A cysteine sits amid arginines and hydrophobic side chains on a helix of the target, a J domain-containing protein from willow (Salix). That helix and a second one nearer the C-terminus make up most of the site considered here. The binder is a nanobody with three variable loops, CDR1 to CDR3, and its residues are numbered sequentially rather than by an antibody scheme.

Target sequence: MLGVAEEQFLGKRFRAAYDTAMVAKTLDPFFGDGCIEKHLAVYRVHTSSLSKNSLTGDTDWHCVLGIKDRRAARREIILRFCRNLKLVHPDYNPSSAARGAYELISNALMALIEISVM

Starting nanobody: QVQLQESGGGLVQAGGSLRLSCAASGNIGNALEIGWYRQAPGKERELVASILMGFFLLYADSVKGRFTISRDNAKNTVYLQMNSLKPEDTAVYYCAAEIPEDEDWDVDSGELDQYWGQGTQVTVSS

Predicted complex (target, then binder):
């Protein structure tokens, strides 16, 4: 089923890829040794990136990081970034969506806070 | 359990330098964040510099170009090199870490243990 989700992702059907990965999790939660959670994370990030901030028209960067309270403190934004990074980083995530998800959460961090990157 | 101990604070004249050390007891290799915060009298605690996921360096705008965070894995120690110090850098500096409760934490529901040192005073005289 993760092969189907990956084809759906490559076809730009991000929500469909997410839903297919959720079905796979329901049928066999031990399939892929936690690989399903990694696929869910990257498909969620891509699906969330389609949401727009109604005030600016830009990508809803809070949504990309999974932050519901737009008043979230800088520390919470950093911690949410780190939590997403652990699942989406291309070195540890086999999904074809991993590189794009990594770029999206990195852009979200830069957009929501001022940072210096190494 | 992890314990953090800061050292290297003190009194320094403006333009001077200090190096803070944060020695950790216990494994900090899987920390999501480890770094430095400060609190000046009457102000909220603020981020100074941190290392995210072992490689992402983050600095407050007020210290960019003057402060450098680094880590010595062999000594299990994080450093803050502070150059070109200003009176507005006067604060208590705290080492802090956010470490997963276990190696299998979940991004949505996982538990993080938060650790703080006791703080070290940095005073920059004009």
């Amino acid at each position: 089923m993760l092969g189907v989700a990956e084809e759906q992702f490559l076809g730009k059907r991000f929500r469909a890829a997410y839903d297919t990965a959720m079905v796979a999790k329901t049928l066999d939660p031990f399939f892929g040794d936690g690989c399903i959670e990694k696929h869910l994370a990257v498909y969620r990030v891509h699906t969330s990136s389609l949401s727009k901030n109604s005030l600016t028209g830009d990508t809803d960067w809070h949504c990309v990081l999974g932050i519901k309270d737009r008043r979230a403190a800088r520390r919470e934004i950093i911690l949410r970034f780190c939590r997403n990074l652990k699942l989406v980083h291309p070195d540890y995530n086999p999904s074809s969506a991993a590189r794009g998800a990594y770029e999206l959460i990195s852009n979200a961090l830069m957009a929501l806070i001022e940072i210096s990157v190494m | 359990q992890v314990q953090l101990q800061e050292s290297g604070g003190g009194l320094v004249q403006a333009g001077g330098s200090l190096r803070l050390s944060c020695a950790a007891s216990g494994n900090i290799g899987n920390a999501l964040e480890i770094g430095w915060y400060r609190q000046a009298p009457g102000k909220e605690r603020e981020l100074v510099a941190s290392i995210l996921m072992g490689f992402f360096l983050l600095y407050a705008d007020s210290v960019k170009g003057r402060f450098t965070i680094s880590r010595d894995n062999a000594k299990n120690t994080v450093y803050l090199q502070m150059n070109s110090l200003k009176p507005e850098d006067t604060a208590v500096y705290y080492c802090a870490a956010e470490i997963p409760e276990d190696e299998d934490w979940d991004v949505d529901s996982g538990e993080l243990d938060q650790y703080w040192g006791q703080g070290t005073q940095v005073t920059v005289s004009s």

All structures and changes in binding are computed, not measured. Each variant is made from the working design, the best nanobody up to that point, and compared with it.

## Variant 1: CDR2 and CDR3

The binder with Met53Leu + Phe55Ile + Trp105Pro is predicted to underperform the starting design. The mutations put branched aliphatic side chains in CDR2 and replace a large CDR3 ring with proline. Neither nanobody can be placed reliably on the target, so contacts cannot explain the difference.

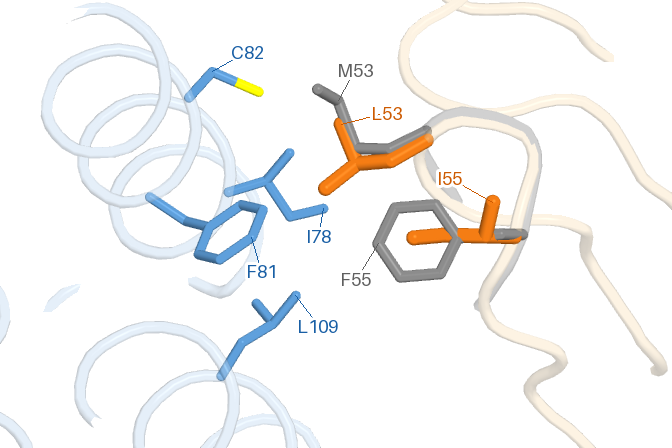
Met53Leu and Phe55Ile, with the earlier binder laid onto the new pose, appear near target Ile78, Phe81, Cys82 and Leu109 (old side chains gray, new orange, target blue). Here and below, any dashes link polar atoms that lie close in one sampled model; the text goes by what most predictions agree on, which may be fewer bonds.

## Variant 2: aromatic residues in CDR2

Leu52Phe + Phe56Tyr + Leu57Phe is predicted to be detrimental to binding, relative to the starting design. CDR2 gains two rings and a hydroxyl group, but the binding mode remains uncertain and offers no explanation.

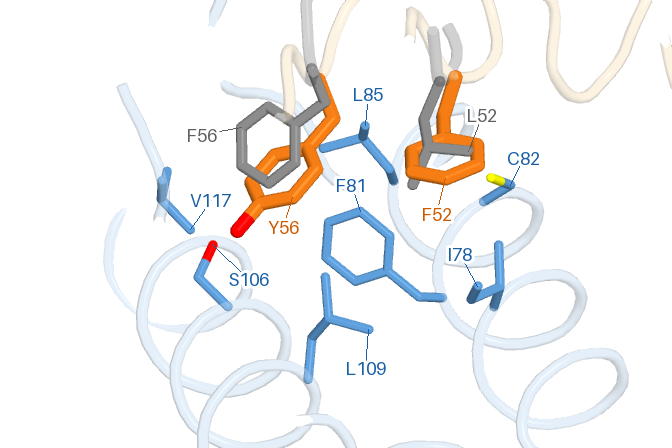
Phe56Tyr and Leu52Phe are shown with target residues including Phe81, Leu85 and Leu109.

## Variant 3: shorter side chains

Against the target, the Glu33Asp + Val107Ala variant is computed to perform worse than the starting design. It shortens an acid in CDR1 and trims a hydrophobic side chain in CDR3. Again there is no dependable complex to interpret, and the starting sequence remains the working design.

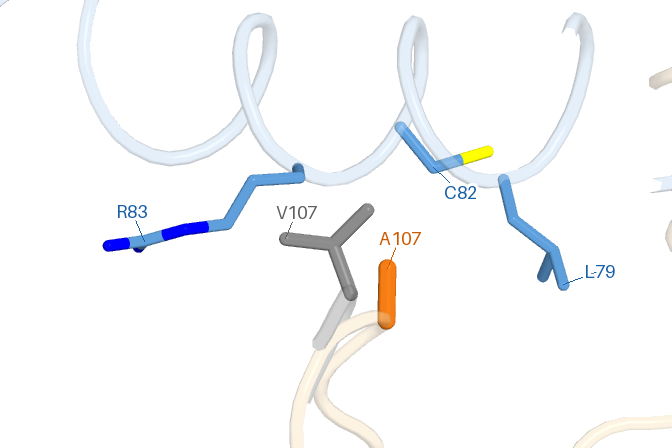
Val107Ala is shown near target Leu79, Cys82 and Arg83, with the earlier binder laid onto the new pose.

## Variant 4: all three loops

If the binder acquires Leu32Trp + Phe55Ser + Trp105Pro, the complex is expected to be more stable. A well-defined binding mode appears, in which Trp32 of CDR1 lies against target Cys82 and Arg83. An indole ring is a plausible partner for both sulfur and the flat end of arginine. Ser55 and Pro105 make no persistent contact, but they may alter loop shape, so no single mutation can be credited. All three pass into the working design.

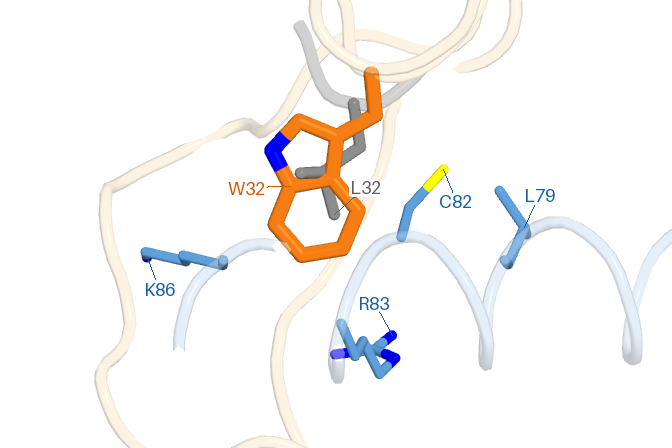
Leu32Trp is shown beside target Leu79, Cys82, Arg83 and Lys86.

## Variant 5: positions 98 and 110

Under Glu98Leu + Gly110Val, both in CDR3, the interface is predicted to become stronger. Glu98 forms a salt bridge with target Arg75 and touches Leu79, whereas Leu98 rests against target Arg75 and Ile78. Leucine can suit such a spot because the stem of arginine is nonpolar. Position 110 exchanges a backbone hydrogen bond to target Arg83 for glancing contact with Leu79 and Arg83.

The nanobody also shifts. Its Glu33 gains a salt bridge to target Arg74 and contact with Ile78, and framework Tyr37 hydrogen-bonds to the same arginine, while binder Leu52 and Leu58 leave Ile78. The benefit may lie partly in this rearrangement. Both mutations are kept.

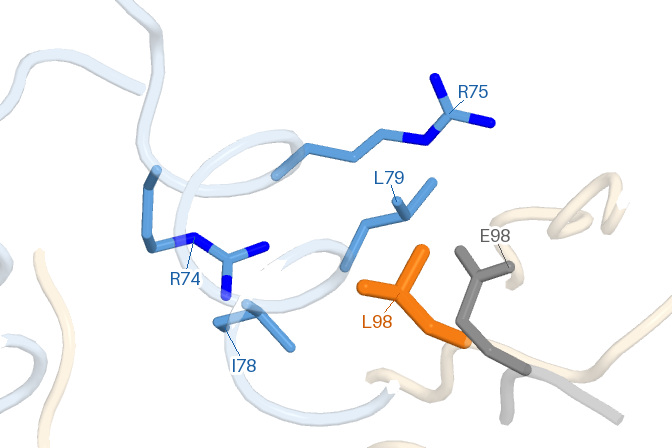
Glu98Leu is shown among target Arg74, Arg75, Ile78 and Leu79.

## Variant 6: positions 56, 58 and 107

Phe56Thr + Leu58Met + Val107Glu is predicted to strongly disfavor complex formation. Phe56 in CDR2 spans both target helices, contacting Phe81, Tyr102, Ser106 and Leu109; the smaller threonine only grazes this patch. Met58 keeps target Leu109 but loses Ile113, and Glu107 keeps the backbone hydrogen bond to target Arg83 without valine's packing. Reduced nonpolar contact is the likely cost, and the variant is dropped.

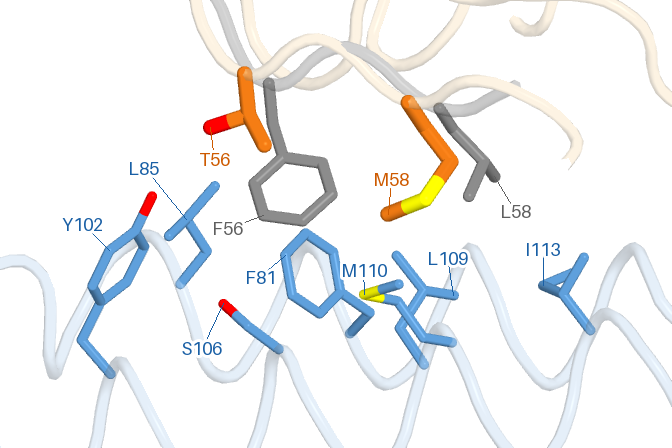
Phe56Thr and Leu58Met are shown with target residues including Phe81, Tyr102, Leu109 and Ile113.

## Variant 7: position 112

The binder with Leu112Gln is expected to underperform the working design. Leu112 in CDR3 contacts target Leu79 and makes a backbone hydrogen bond to Arg75, while glutamine holds neither. The nanobody moves, gaining CDR3 salt bridges to target Lys86 and Arg83 but losing its polar bonds to Arg74. Leucine's packing probably helps position the backbone, and it is retained.

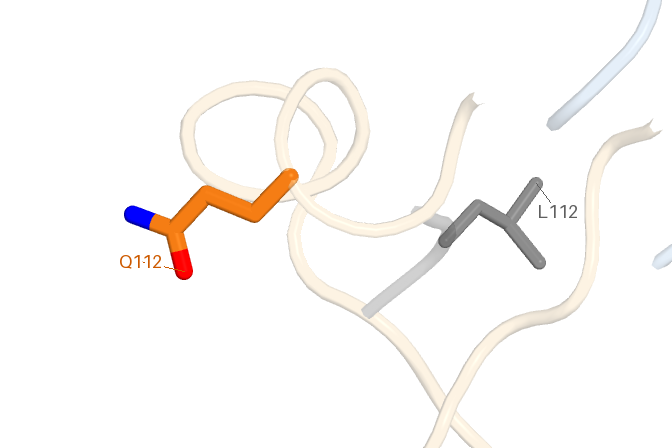
Leu112Gln is shown with the earlier binder laid onto the new pose and no target residue near enough to draw.

## Variant 8: positions 32, 52 and 98

Trp32Phe + Leu52Met + Leu98Phe is predicted to be highly detrimental to binding. In the working design, Trp32 covers target Cys82, Arg83 and Lys86, Leu52 meets target Phe81 and Leu109, and Leu98 meets target Arg75 and Ile78. The variant has no reliable binding mode. Every replacement is hydrophobic, which suggests that shape matters at one or more of these positions.

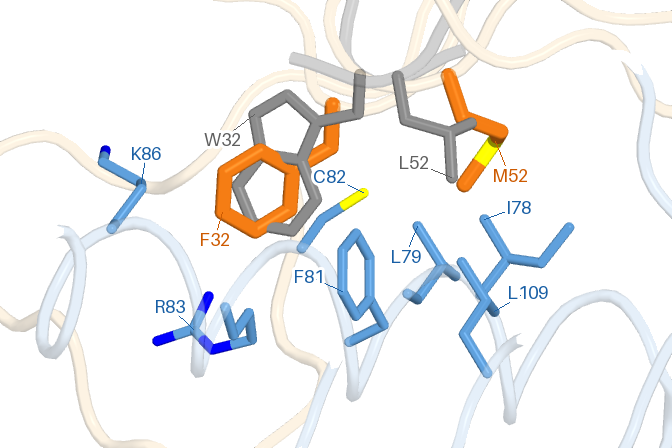
Trp32Phe and Leu52Met are shown with target residues including Phe81, Cys82, Arg83 and Leu109.

## Variant 9: positions 105 and 112

The Pro105Ile + Leu112Asn variant is computed to perform worse than the working design. Pro105 only brushes target Lys86, and Ile105 gains a backbone hydrogen bond to target Arg83. Asn112, however, lets go of target Arg75 and Leu79, and the bonds to Arg74 vanish as the nanobody moves. The resemblance to Leu112Gln suggests that a polar amide suits position 112 poorly.

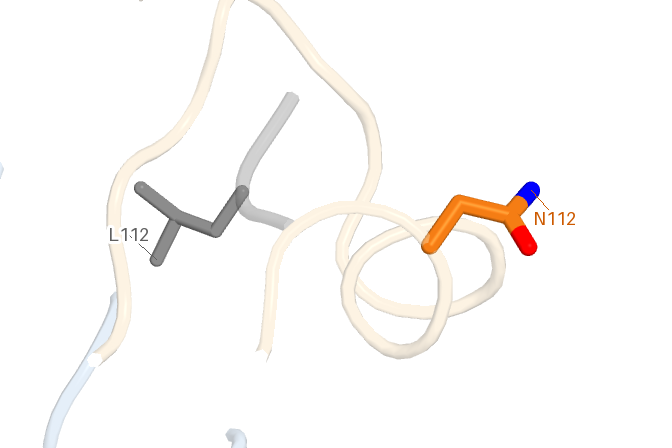
Leu112Asn is shown with the earlier binder laid onto the new pose and no target residue within drawing range.

## Variant 10: positions 56, 107 and 112

With Phe56Leu + Val107Phe + Leu112Met, the complex is expected to be much less stable. The mutations alter the ring on the target's Phe81 patch, the valine on its Arg83 and the leucine on its Leu79 all at once. No credible placement remains, so their effects cannot be separated.

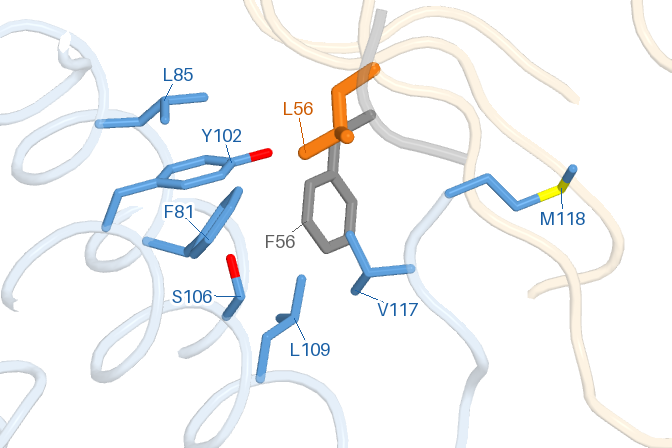
Phe56Leu is shown with target residues including Phe81, Tyr102, Ser106 and Leu109.

## Variant 11: positions 107 and 114

Under Val107Thr + Gln114Arg, the interface is predicted to become far weaker. Threonine puts a hydroxyl where valine leans on target Arg83, and arginine adds positive charge where Gln114 skims target Arg74. Lost packing and charge repulsion are both plausible, but the modelled complex is too uncertain to confirm either.

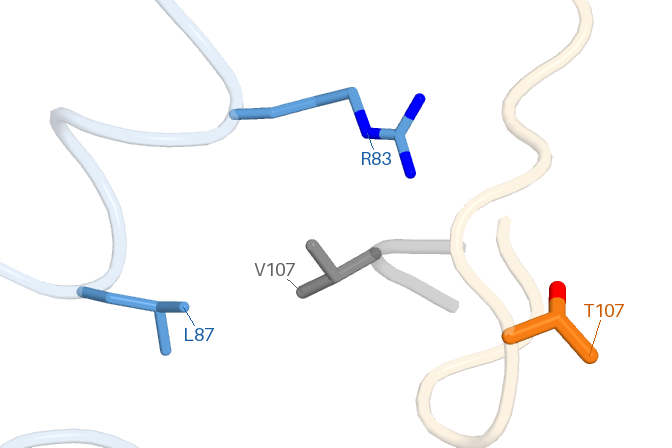
Val107Thr is shown near target Arg83 and Leu87, with the variant laid onto the earlier design's pose.

## Variant 12: positions 33, 52 and 108

Glu33Tyr + Leu52Ile + Asp108Ser is expected to disfavor complex formation sharply. Tyr33 gives up the salt bridge to target Arg74 and instead contacts Ile113 and Ile115. Ser108 loses the salt bridge and backbone hydrogen bond to target Arg83, making a backbone bond to Arg75 instead. Ile52 keeps leucine's partners, so removing the acids from this arginine-rich site is the likelier cause.

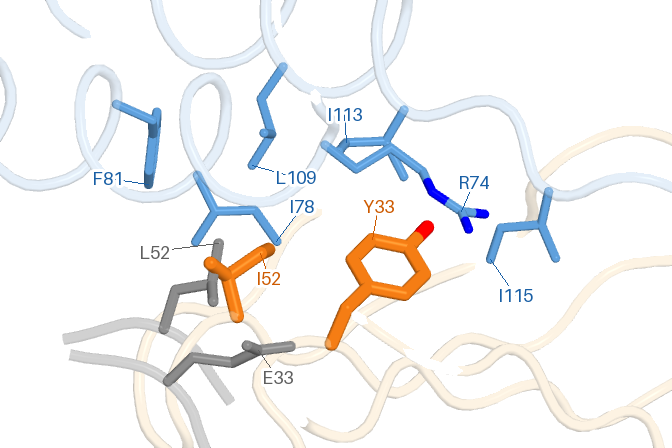
Leu52Ile and Glu33Tyr are shown with target residues including Arg74, Phe81, Leu109 and Ile113.

## Variant 13: positions 56 and 107

The binder with Phe56Met + Val107Glu is predicted to fall far short of the working design. Of the ring's target partners, Met56 retains only Phe81. Glu107 loses target Arg83 and merely brushes Lys86, and binder Tyr37 and Leu52 also lose contacts. Adding an acid near basic residues thus does not guarantee a salt bridge. The working design is still variant 5.

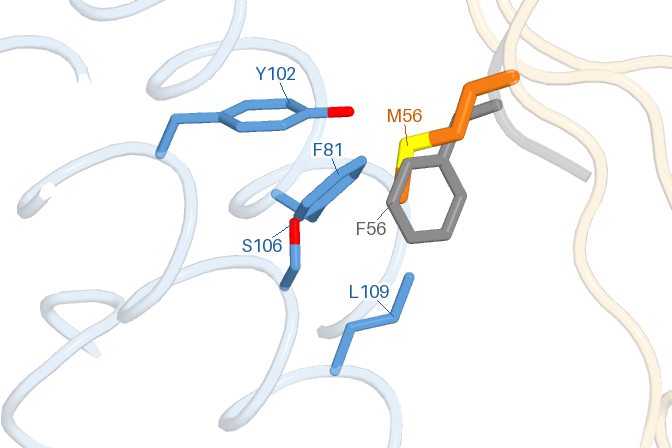
Phe56Met is shown against target Phe81, Tyr102, Ser106 and Leu109.

## Variant 14: position 32

Trp32Leu is predicted to be beneficial for binding, relative to the working design. Leucine keeps target Cys82 and trades Arg83 and Lys86 for Leu79, an aliphatic partner like itself. Binder Asp108 gains a backbone hydrogen bond to target Arg80, although binder Met53 and Val107 lose some packing. The mutation restores the starting residue and is carried forward. Whatever tryptophan contributes in variant 4, it is dispensable in this later setting.

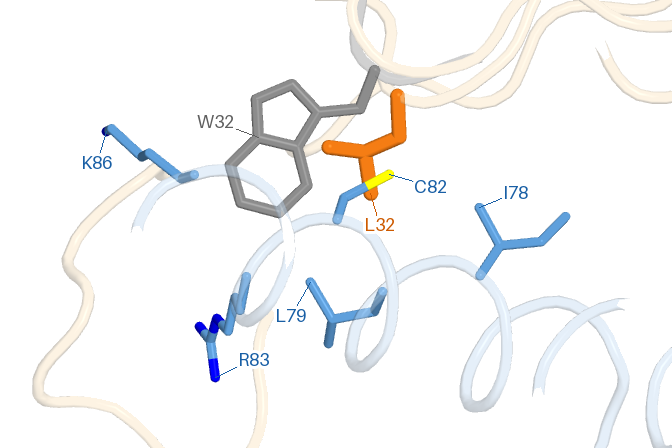
Trp32Leu is shown beside target Ile78, Leu79, Cys82, Arg83 and Lys86.

## Variant 15: larger side chains in CDR3

Against the target, the Leu98Phe + Val110Ile variant is computed to perform far worse than the working design. Ile110 contacts target Leu79 as valine does, but Phe98 keeps only target Arg75 and loses Ile78. The nanobody shifts, and its Glu33 and Tyr37 lose packing. Variant 8 also carries Leu98Phe, so the ring may be too bulky here, although neither variant isolates it.

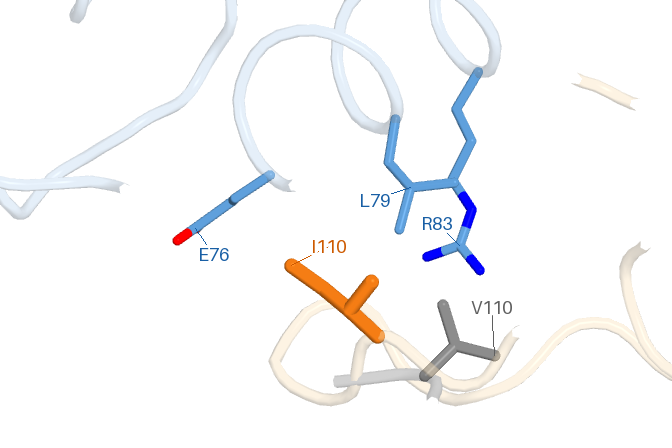
Val110Ile is shown near target Glu76, Leu79 and Arg83.

## Variant 16: glycine and proline

If the binder acquires Met53Gly + Val110Pro, the complex is expected to be more stable. Gly53 keeps only a trace of methionine's contact with target Cys82 and Leu85, while Pro110 stays on target Leu79. Binder Ser109 gains a hydrogen bond to target Arg80, and binder Leu58 loses target Leu109. These contacts do not clearly explain the gain; proline may brace CDR3, or glycine may let CDR2 relax. Both mutations join the working design.

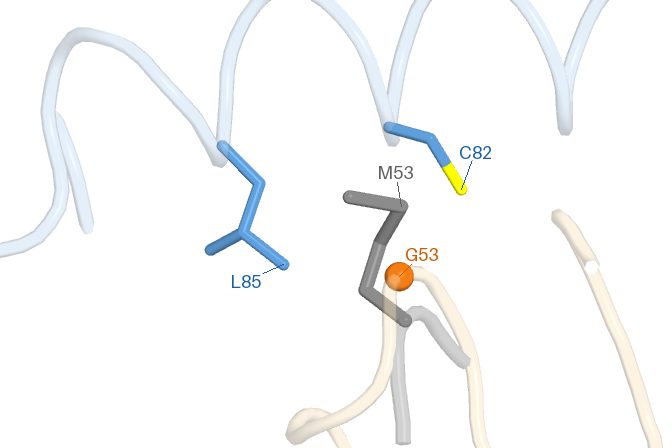
Met53Gly is shown beside target Cys82 and Leu85.

## Variant 17: positions 56, 105 and 110

Under Phe56Tyr + Pro105Lys + Pro110Gln, the interface is predicted to become neither appreciably stronger nor weaker. Tyr56 keeps all of phenylalanine's partners, Gln110 still contacts target Leu79, and Lys105 turns a light touch on target Arg83 into a backbone hydrogen bond. Extra CDR3 packing may offset the loss of the salt bridge from binder Glu33 and of backbone bonds from its Val107 and Asp108. The working design is unchanged.

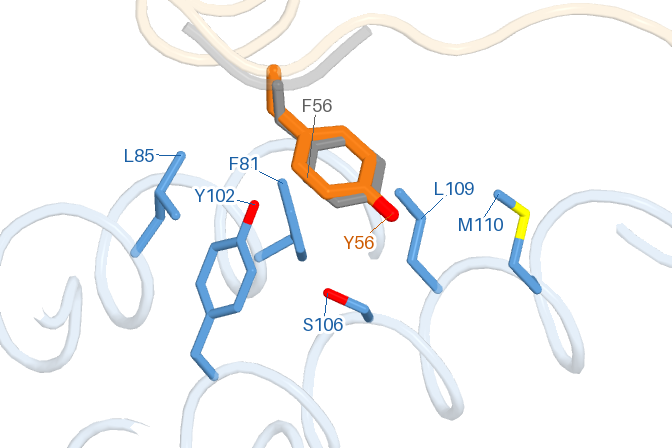
Phe56Tyr is shown with target residues including Phe81, Tyr102, Ser106 and Leu109.

## Variant 18: positions 56 and 110

Phe56Pro + Pro110Val is predicted to disfavor complex formation heavily, and no trustworthy binding mode survives. Valine at position 110 sits on target Leu79 in an earlier working design, so suspicion falls on Pro56, which removes the ring spanning the target helices and constrains the CDR2 backbone.

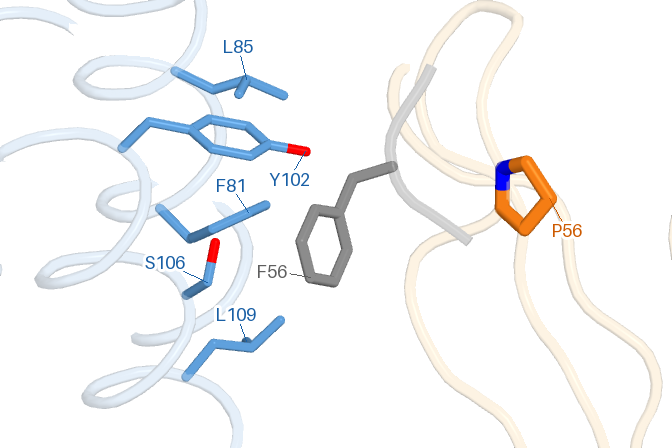
Phe56Pro is shown near target Phe81, Leu85, Tyr102, Ser106 and Leu109, with the variant laid onto the earlier design's pose.

## What the target favors

The best design is variant 16, which differs from the start by Met53Gly + Phe55Ser + Glu98Leu + Trp105Pro + Gly110Pro. It is predicted to bind far better than the starting nanobody, through a confidently modelled interface.

Final nanobody: QVQLQESGGGLVQAGGSLRLSCAASGNIGNALEIGWYRQAPGKERELVASILGGSFLLYADSVKGRFTISRDNAKNTVYLQMNSLKPEDTAVYYCAALIPEDEDPDVDSPELDQYWGQGTQVTVSS

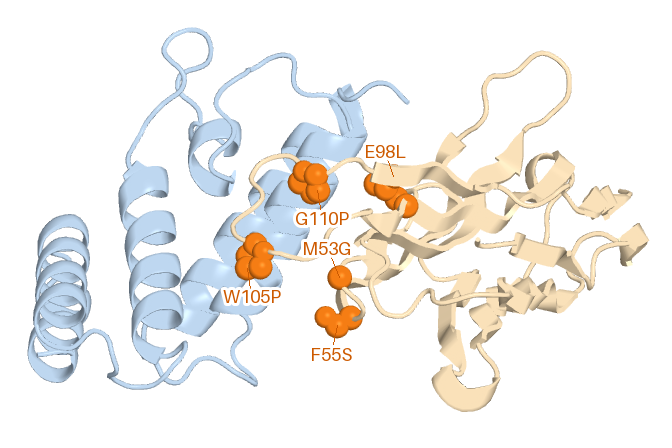
The final complex is shown with the target pale blue, the binder pale orange and the side chains that differ from the start as orange spheres.

The predictions favor a binder that covers the target's hydrophobic helix faces with closely fitting side chains. Binder position 56 appears to need an aromatic ring, phenylalanine or possibly tyrosine, against target Phe81, Tyr102, Ser106 and Leu109, with binder Leu52 and Leu58 alongside. Leucines at 32 and 98 and a compact residue such as proline at 110 cover target Ile78, Leu79 and Cys82, while framework Tyr37 and Trp116 meet target Met118.

They also favor polar partners for the target's arginines. Binder Glu33 and Tyr37 engage Arg74, binder Asp108 and Ser109 engage Arg80, and backbone hydrogen bonds link positions 107 and 108 to Arg83 and binder Leu112 to Arg75. Framework Asp61 lies near target Glu114, a possible repulsion that no variant tests.

The predictions argue against a polar amide at 112. On the weaker evidence of combined mutations, they also disfavor a non-aromatic residue at 56, phenylalanine at 98, replacement of Val107 and removal of the acids at 33 and 108.